Side-chain replacements in a minibinder against a DUF721 domain-containing protein

The target was a DUF721 domain-containing protein from the Patescibacteria group.

Target sequence: MEELKTYLARYKNLKAPHASTIKLLIQTVNDECGITLIEKNVSIRQGGVVLSCHPTVRSELLQNSTHIISLLHKKYNVRISFIR

Starting minibinder sequence: SIARRLRRIVDRFRRLFREMRRRSPRYRRREYRRLRRDLRPLARRNPHAADLLEAFENFRGAFSRRRPRASPFRSLYRYMLTVLAAIEREDRS

A model of the two together, with the target as the first chain:
Amino acid sequence: MEELKTYLARYKNLKAPHASTIKLLIQTVNDECGITLIEKNVSIRQGGVVLSCHPTVRSELLQNSTHIISLLHKKYNVRISFIR
Amino acid sequence: SIARRLRRIVDRFRRLFREMRRRSPRYRRREYRRLRRDLRPLARRNPHAADLLEAFENFRGAFSRRRPRASPFRSLYRYMLTVLAAIEREDRS
């Protein structure tokens, strides 16, 4: 039983290394800015977030990027160096 | 004309933006749905209006917040004015 729990934890970590970070970002952006993103709008590269969305939406997110990064760290201990 | 219809949508959004803190989230959600409904026929006929509809839908959560923030409304309003100007230029050419 303990071995199964350990195996499931490892399997979970290997399966989607950035999936939880992307979902937490999408949730945080929606809660703080009222902006609706989907997973294809967000990529994780070199410790940062790269946005692929409407330019007006991207501009609004960039204006709030420091705040969003701070919240991800404070609430979820997620470390993002930049949003671009 | 597309320009005339879009100008009415922009005017209604400007009123909503001016009143946003005095109005409930329920009121703002209702106004969002109304504005989106009116924008859809224009989006079918004009690519600038289609791009505006996409941005409008991405900002839908801004209308629902208990404590609304001005920044997303200002960003959307500025973009609406840009789109309106582009469509007005097309109508004159």
């Amino acid at each position: 039983m303990e071995e199964l729990k350990t195996y499931l934890a490892r399997y979970k970590n290997l399966k989607a290394p950035h999936a939880s970070t992307i979902k937490l970002l999408i949730q945080t952006v929606n809660d703080e800015c009222g902006i609706t993103l989907i997973e294809k709008n967000v990529s994780i590269r070199q410790g940062g977030v790269v946005l692929s969305c409407h330019p007006t939406v991207r501009s609004e997110l960039l204006q709030n990027s420091t705040h969003i990064i701070s919240l991800l760290h404070k609430k979820y201990n997620v470390r993002i160096s930049f949003i671009r | 004309s597309i320009a005339r219809r879009l100008r009415r949508i922009v005017d209604r959004f400007r009123r909503l933006f001016r009143e946003m803190r005095r109005r409930s989230p329920r009121y703002r959600r209702r106004e969002y749905r109304r504005l989106r409904r009116d924008l859809r026929p224009l989006a079918r006929r004009n690519p600038h209006a289609a791009d505006l509809l996409e941005a409008f839908e991405n900002f839908r959560g801004a209308f629902s917040r208990r404590r609304p923030r001005a920044s997303p409304f200002r960003s959307l309003y500025r973009y609406m004015l840009t789109v309106l100007a582009a469509i007005e230029r097309e109508d004159r050419s």

All structures, and the effects of every sequence change, were computed rather than measured.

The first step was D51→H/S71→H/S75→Q. Binder D51, in helix 3, formed a backbone hydrogen bond with target H54, while S71 and S75, in helix 4, both hydrogen-bonded to target E60. The variant was predicted to bind worse, and the starting design remained the incumbent. No reliable binding geometry emerged. Larger side chains may have crowded E60, although the three replacements could not be judged separately.

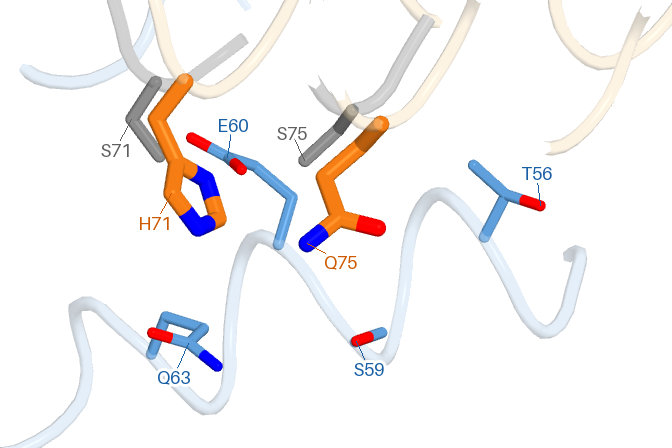
S71→H and S75→Q near target T56, S59, E60 and Q63, with old side chains in gray, new ones in orange and target residues in blue. Here and below, any dashes link polar atoms that lie close in one sampled model; the text counts only contacts that most of the models share.

The next step, F59→Y, altered a helix 3 residue that lay against target I35, T56, V57 and E60. With this replacement, predicted binding weakened, and it was discarded. The variant could not be placed confidently on the target. Tyrosine adds only a hydroxyl, which suggests that this largely nonpolar patch had no room or partner for one.

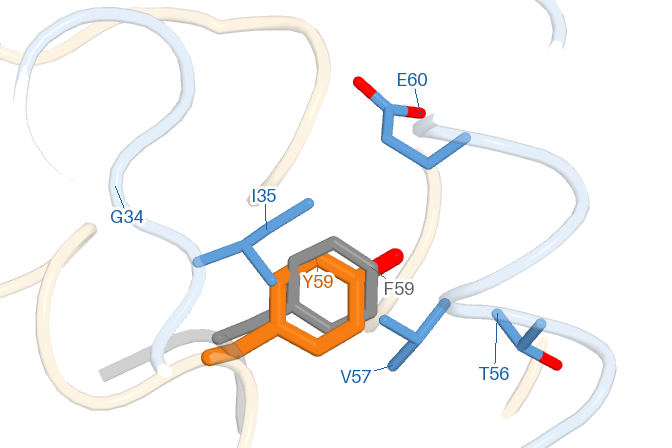
F59→Y beside target G34, I35, T56, V57 and E60.

D51→L/F59→G changed both the residue bonded to target H54 and the ring covering the patch around target I35. Here the pair lowered computed binding and was not kept. The complex was too uncertain to interpret. Glycine would leave the patch uncovered and tends to destabilize helices, but the leucine may also have contributed.

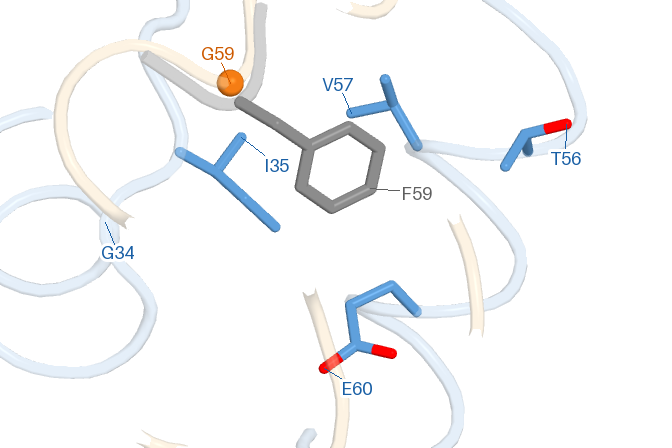
F59→G, laid onto the earlier design's pose, with target G34, I35, T56, V57 and E60.

F59→K exchanged the same ring, which touched target I35 and V57, for a flexible, positively charged chain. Its predicted effect was to weaken the interaction, so phenylalanine stayed. No dependable arrangement was found. Although target E60 offered an opposite charge nearby, burying a lysine among nonpolar groups probably cost more than such a pairing could return.

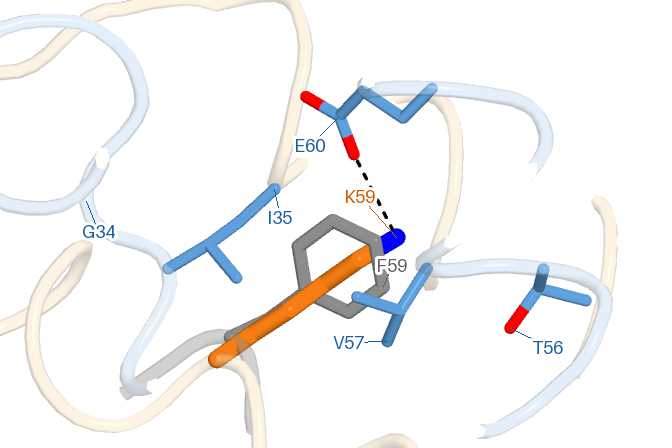
F59→K among target G34, I35, T56, V57 and E60.

S71→Y put an aromatic ring in place of a serine hydrogen-bonded to target E60. In predicted binding, this was a regression from the incumbent, and it was dropped. The binder's position was left unresolved. Tyrosine also bears a hydroxyl, but holds it much farther from the backbone, plausibly too far to reproduce the serine's bond.

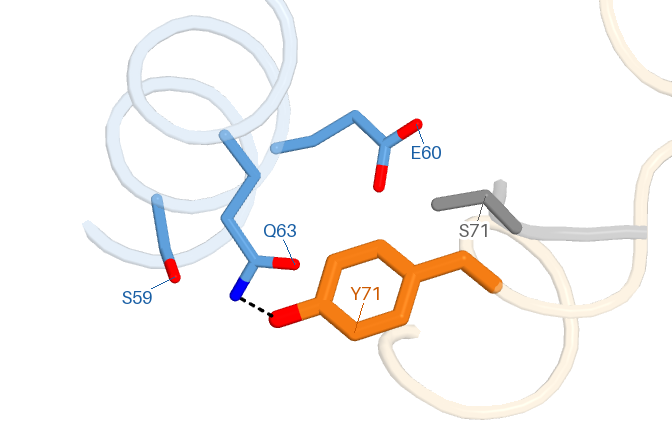
S71→Y near target S59, E60 and Q63.

F59→W/A62→I/P72→I enlarged three binder residues. F59 covered the patch around target I35, A62 shared a backbone-to-backbone hydrogen bond with target G34, and P72 rested on target E60. The variant was expected to bind worse and was set aside. It gave no trustworthy complex. The added bulk may have held the two backbones apart, though no single replacement could be blamed.

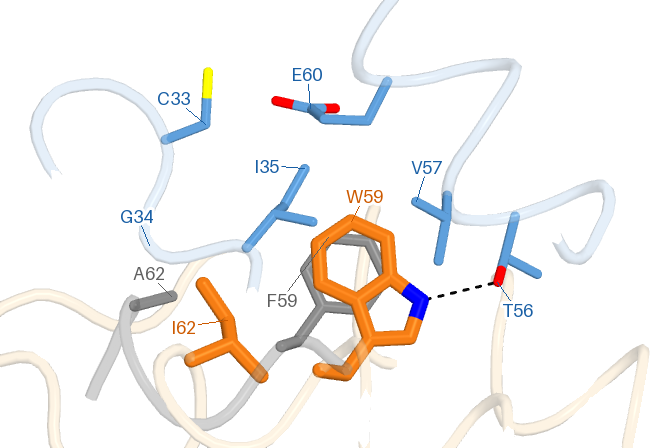
F59→W and A62→I with target C33, G34, I35, T56, V57 and E60.

A62→K/P72→T/S75→K altered the alanine paired with target G34 and two helix 4 residues touching target E60. With these replacements, modelled binding weakened, and the incumbent stood. The docking was again uncertain. Adding positive charge near an acidic residue was therefore not sufficient, perhaps because the long lysines fitted poorly where small residues had been.

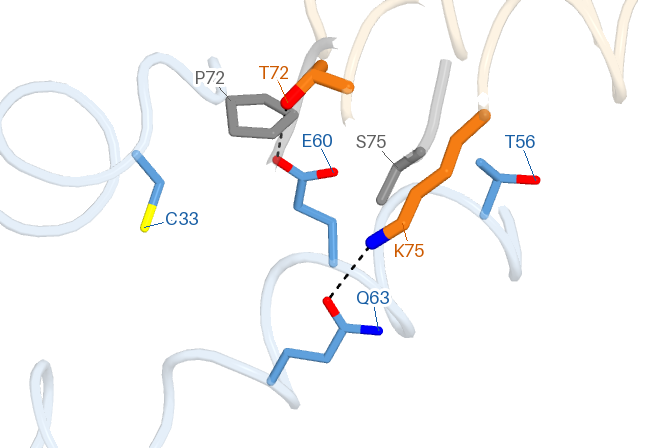
S75→K and P72→T near target C33, T56, E60 and Q63.

A62→H changed only the helix 3 alanine whose backbone bonded to target G34. Here histidine lowered predicted binding and was rejected. No well-defined complex resulted. A backbone bond requires close approach of the chains, and the imidazole ring, like the isoleucine and lysine before it, may have been too large to allow this.

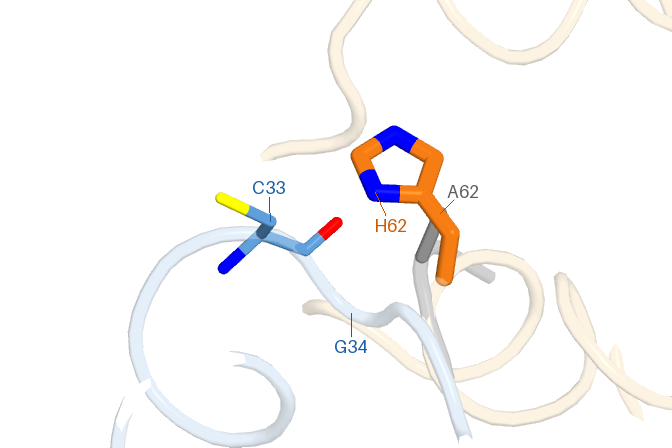
A62→H beside target C33 and G34.

N58→A shortened a helix 3 residue that touched target V57 and made a backbone-to-backbone hydrogen bond with target T36. The replacement was predicted to strengthen the interaction greatly, and the variant became the incumbent. A58 kept the T36 bond but no longer reached V57, while binder S71 gained a hydrogen bond to target Q63. Alanine favors a helix more than asparagine does and places no polar amide against a valine, and either property could account for the gain.

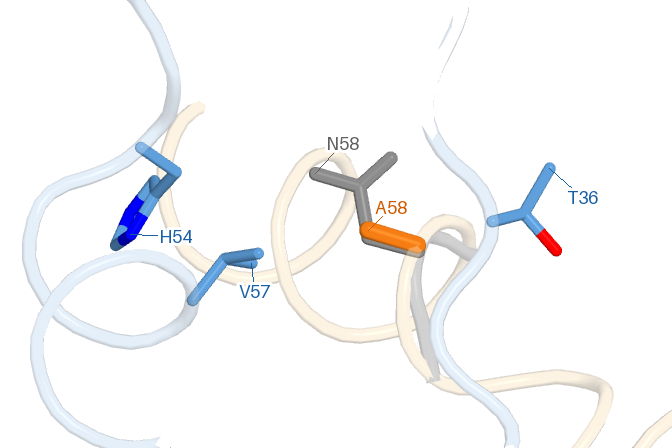
N58→A with target T36, H54 and V57.

G61→Y/R78→N replaced a helix 3 glycine whose backbone bonded to target G34 and a helix 4 arginine with no consistent target contact. The computed result was a large regression from the incumbent, and neither replacement was retained. The binder no longer had a convincing position on the target. A tyrosine obstructing the close approach to the G34 loop seemed the likelier cause, but it was not tested alone.

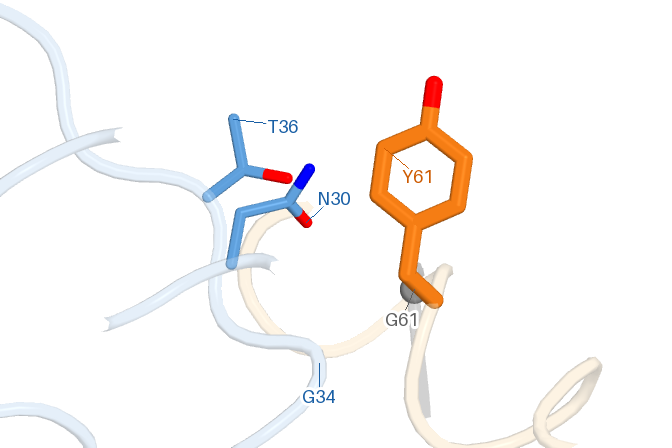
G61→Y near target N30, G34 and T36.

In R18→A/Y27→F/S75→T, the first two binder residues, in helices 1 and 2, made no lasting contact with the target, whereas S75 hydrogen-bonded to target E60. The variant was predicted to bind better, and all three replacements were carried forward. T75 kept the hydrogen bond and also packed against E60, although binder S71 lost its bond to target Q63. Threonine adds a methyl group while keeping the hydroxyl close to the backbone, which may have suited this site. A18 and F27 remained out of contact, but indirect contributions could not be excluded.

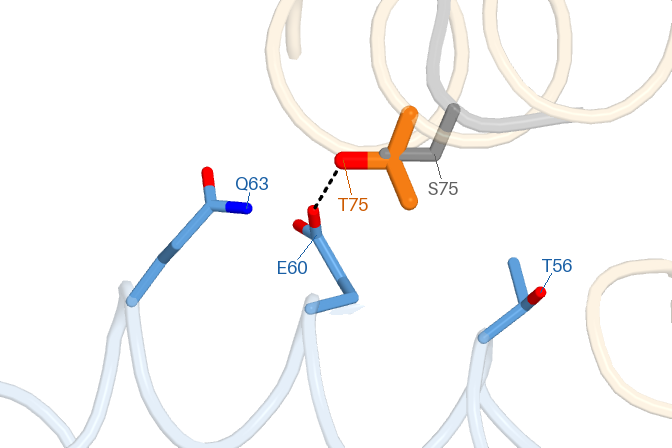
S75→T beside target T56, E60 and Q63.

A18→R/A58→N/T75→S restored three starting residues. Binder A18 had no regular target contact, A58 bonded through its backbone to target T36, and T75 both bonded to and packed against target E60. With these reversions, predicted binding weakened sharply, and the incumbent was kept. N58 retained the T36 bond and touched target V57 again, S75 kept only its hydrogen bond, and binder R60 ceased to rest on T36. The decline agreed with the earlier benefit of removing N58, though it could not be assigned to that position alone.

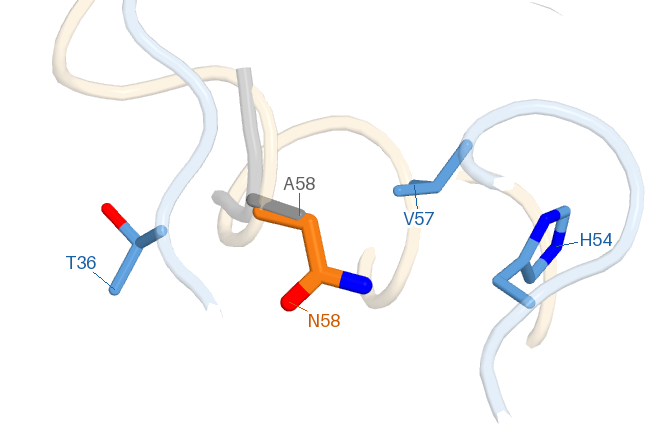
A58→N with target T36, H54 and V57.

R5→E reversed the charge of a helix 1 residue with no persistent target contact. Here the replacement kept computed binding about steady, and the incumbent was unchanged. E5 likewise made no stable contact, so the position was presumably too remote for its charge to matter.

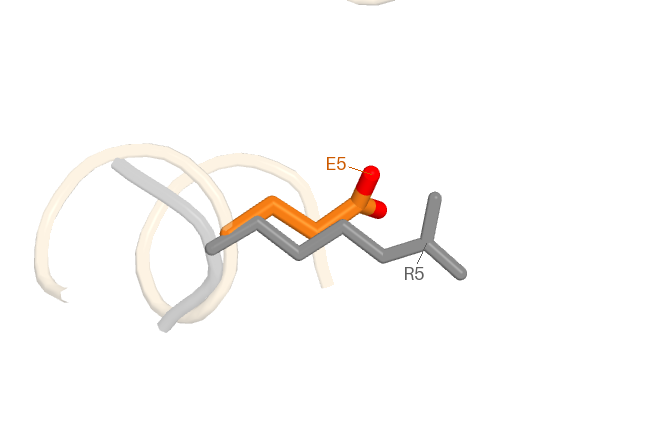
R5→E, with no target residue close enough to be drawn.

A55→V/F59→L changed two residues one turn apart in helix 3. A55 touched target H54, and F59 spanned target I35, T56, V57 and E60. Together the replacements were expected to strengthen the interaction, and both entered the incumbent. V55 packed against H54, T56 and V57, while L59 touched only I35. Binder A58 now reached V57 and S71 regained its bond to target Q63, but D51 lost its backbone bond to H54. The larger valine appeared to take over surface vacated by the ring. Unlike the earlier replacements at position 59, leucine offered a nonpolar side chain of moderate size, although its merit without V55 remained unknown.

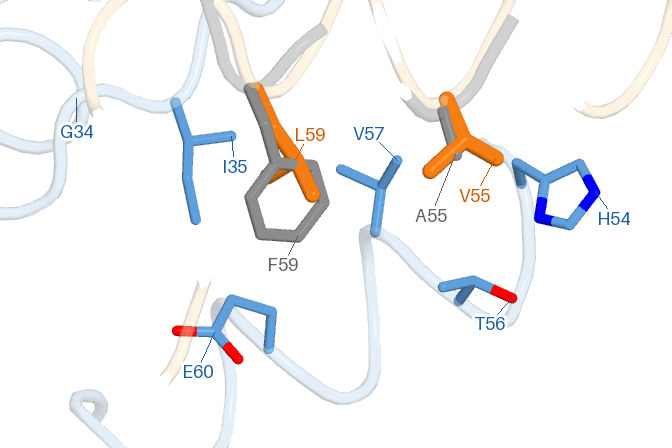
F59→L and A55→V with target G34, I35, H54, T56, V57 and E60.

D51→E/A58→M lengthened two helix 3 side chains. D51 by now only grazed target H54, and A58 bonded to the target T36 backbone and touched V57. The prediction was an improvement on the incumbent, and the pair was adopted. E51 both hydrogen-bonded to and packed against H54, while binder E54 lost its own contact with that histidine. M58 had the same partners as alanine. The extra methylene of glutamate probably brought its carboxylate within reach of H54, and methionine remained nonpolar and helix-compatible, but their contributions were not separated.

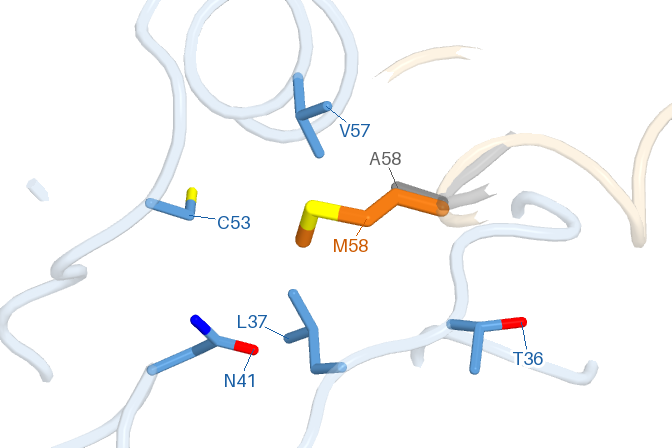
A58→M near target T36, L37, N41, C53 and V57.

M58→A/S71→E/Y79→F involved three parts of the interface. Binder M58 contacted target T36 and V57, S71 hydrogen-bonded to target E60 and Q63, and Y79, in helix 4, bonded to target H54 while packing on H54 and T56. The variant was predicted to bind far worse and was discarded. A58 kept the same partners. E71 still bonded to Q63 and packed against both Q63 and E60, but set its negative charge close to that of E60. F79 preserved the packing without the hydrogen bond. Elsewhere, binder A62 lost its bond to target G34 and P72 left E60, while binder E54 returned to H54. Charge repulsion and the missing hydroxyl were plausible causes, though neither was isolated.

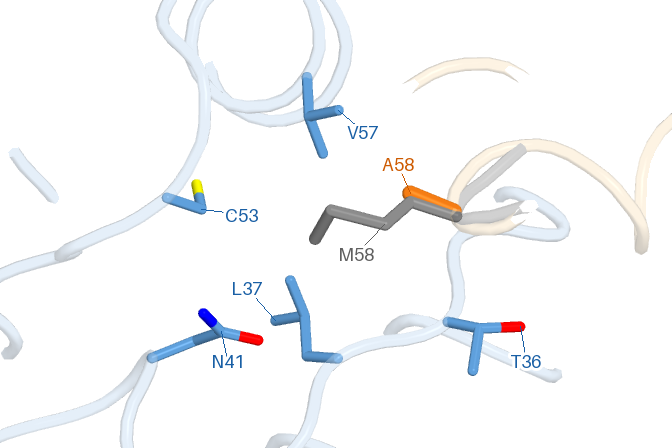
M58→A with target T36, L37, N41, C53 and V57.

The best design overall was thus the one produced by D51→E/A58→M. It differed from the start by R18→A/Y27→F/D51→E/A55→V/N58→M/F59→L/S75→T, had a confidently modelled interface, and was predicted to bind far better.

Final minibinder sequence: SIARRLRRIVDRFRRLFAEMRRRSPRFRRREYRRLRRDLRPLARRNPHAAELLEVFEMLRGAFSRRRPRASPFRTLYRYMLTVLAAIEREDRS

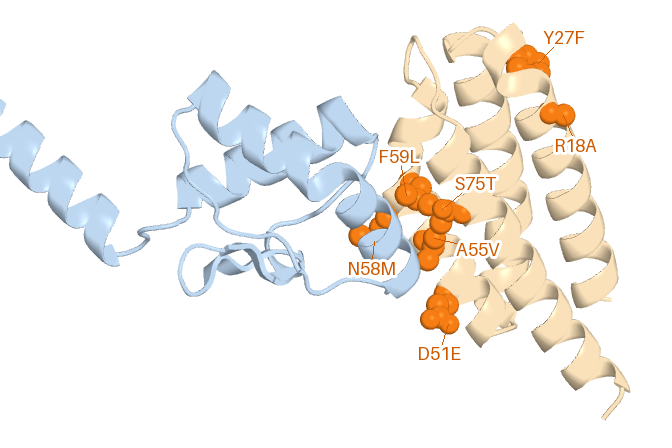
The whole final complex, with the target in pale blue, the binder in pale orange and the side chains that differ from the start as orange spheres.

The predictions favored a binder whose helix 3 lay close against the target loop from G34 to T36, held by backbone hydrogen bonds from positions 58, 61 and 62. Glycine at 61 and alanine at 62 suited this approach, and every variant with a larger residue at either fared worse. Alongside them, binder R60 rested on target T36 and R65 bonded to the backbone of target D31 and E32. The target surface formed by I35, T56 and V57 was best served by nonpolar side chains, with valine at binder position 55, methionine at 58 and leucine at 59. Asparagine at 58 and tyrosine or lysine at 59 were disfavored, as were the combinations containing glycine or tryptophan at 59.

At the polar sites, the predictions favored glutamate at binder position 51 and tyrosine at 79 as hydrogen-bond partners for target H54. Target E60 was best met by short hydroxyl-bearing side chains, serine at 71 and threonine at 75, with P72 packed alongside and S71 also reaching target Q63. Bulky residues at 71 or 75, and above all a negative charge beside E60, appeared to be choices to avoid.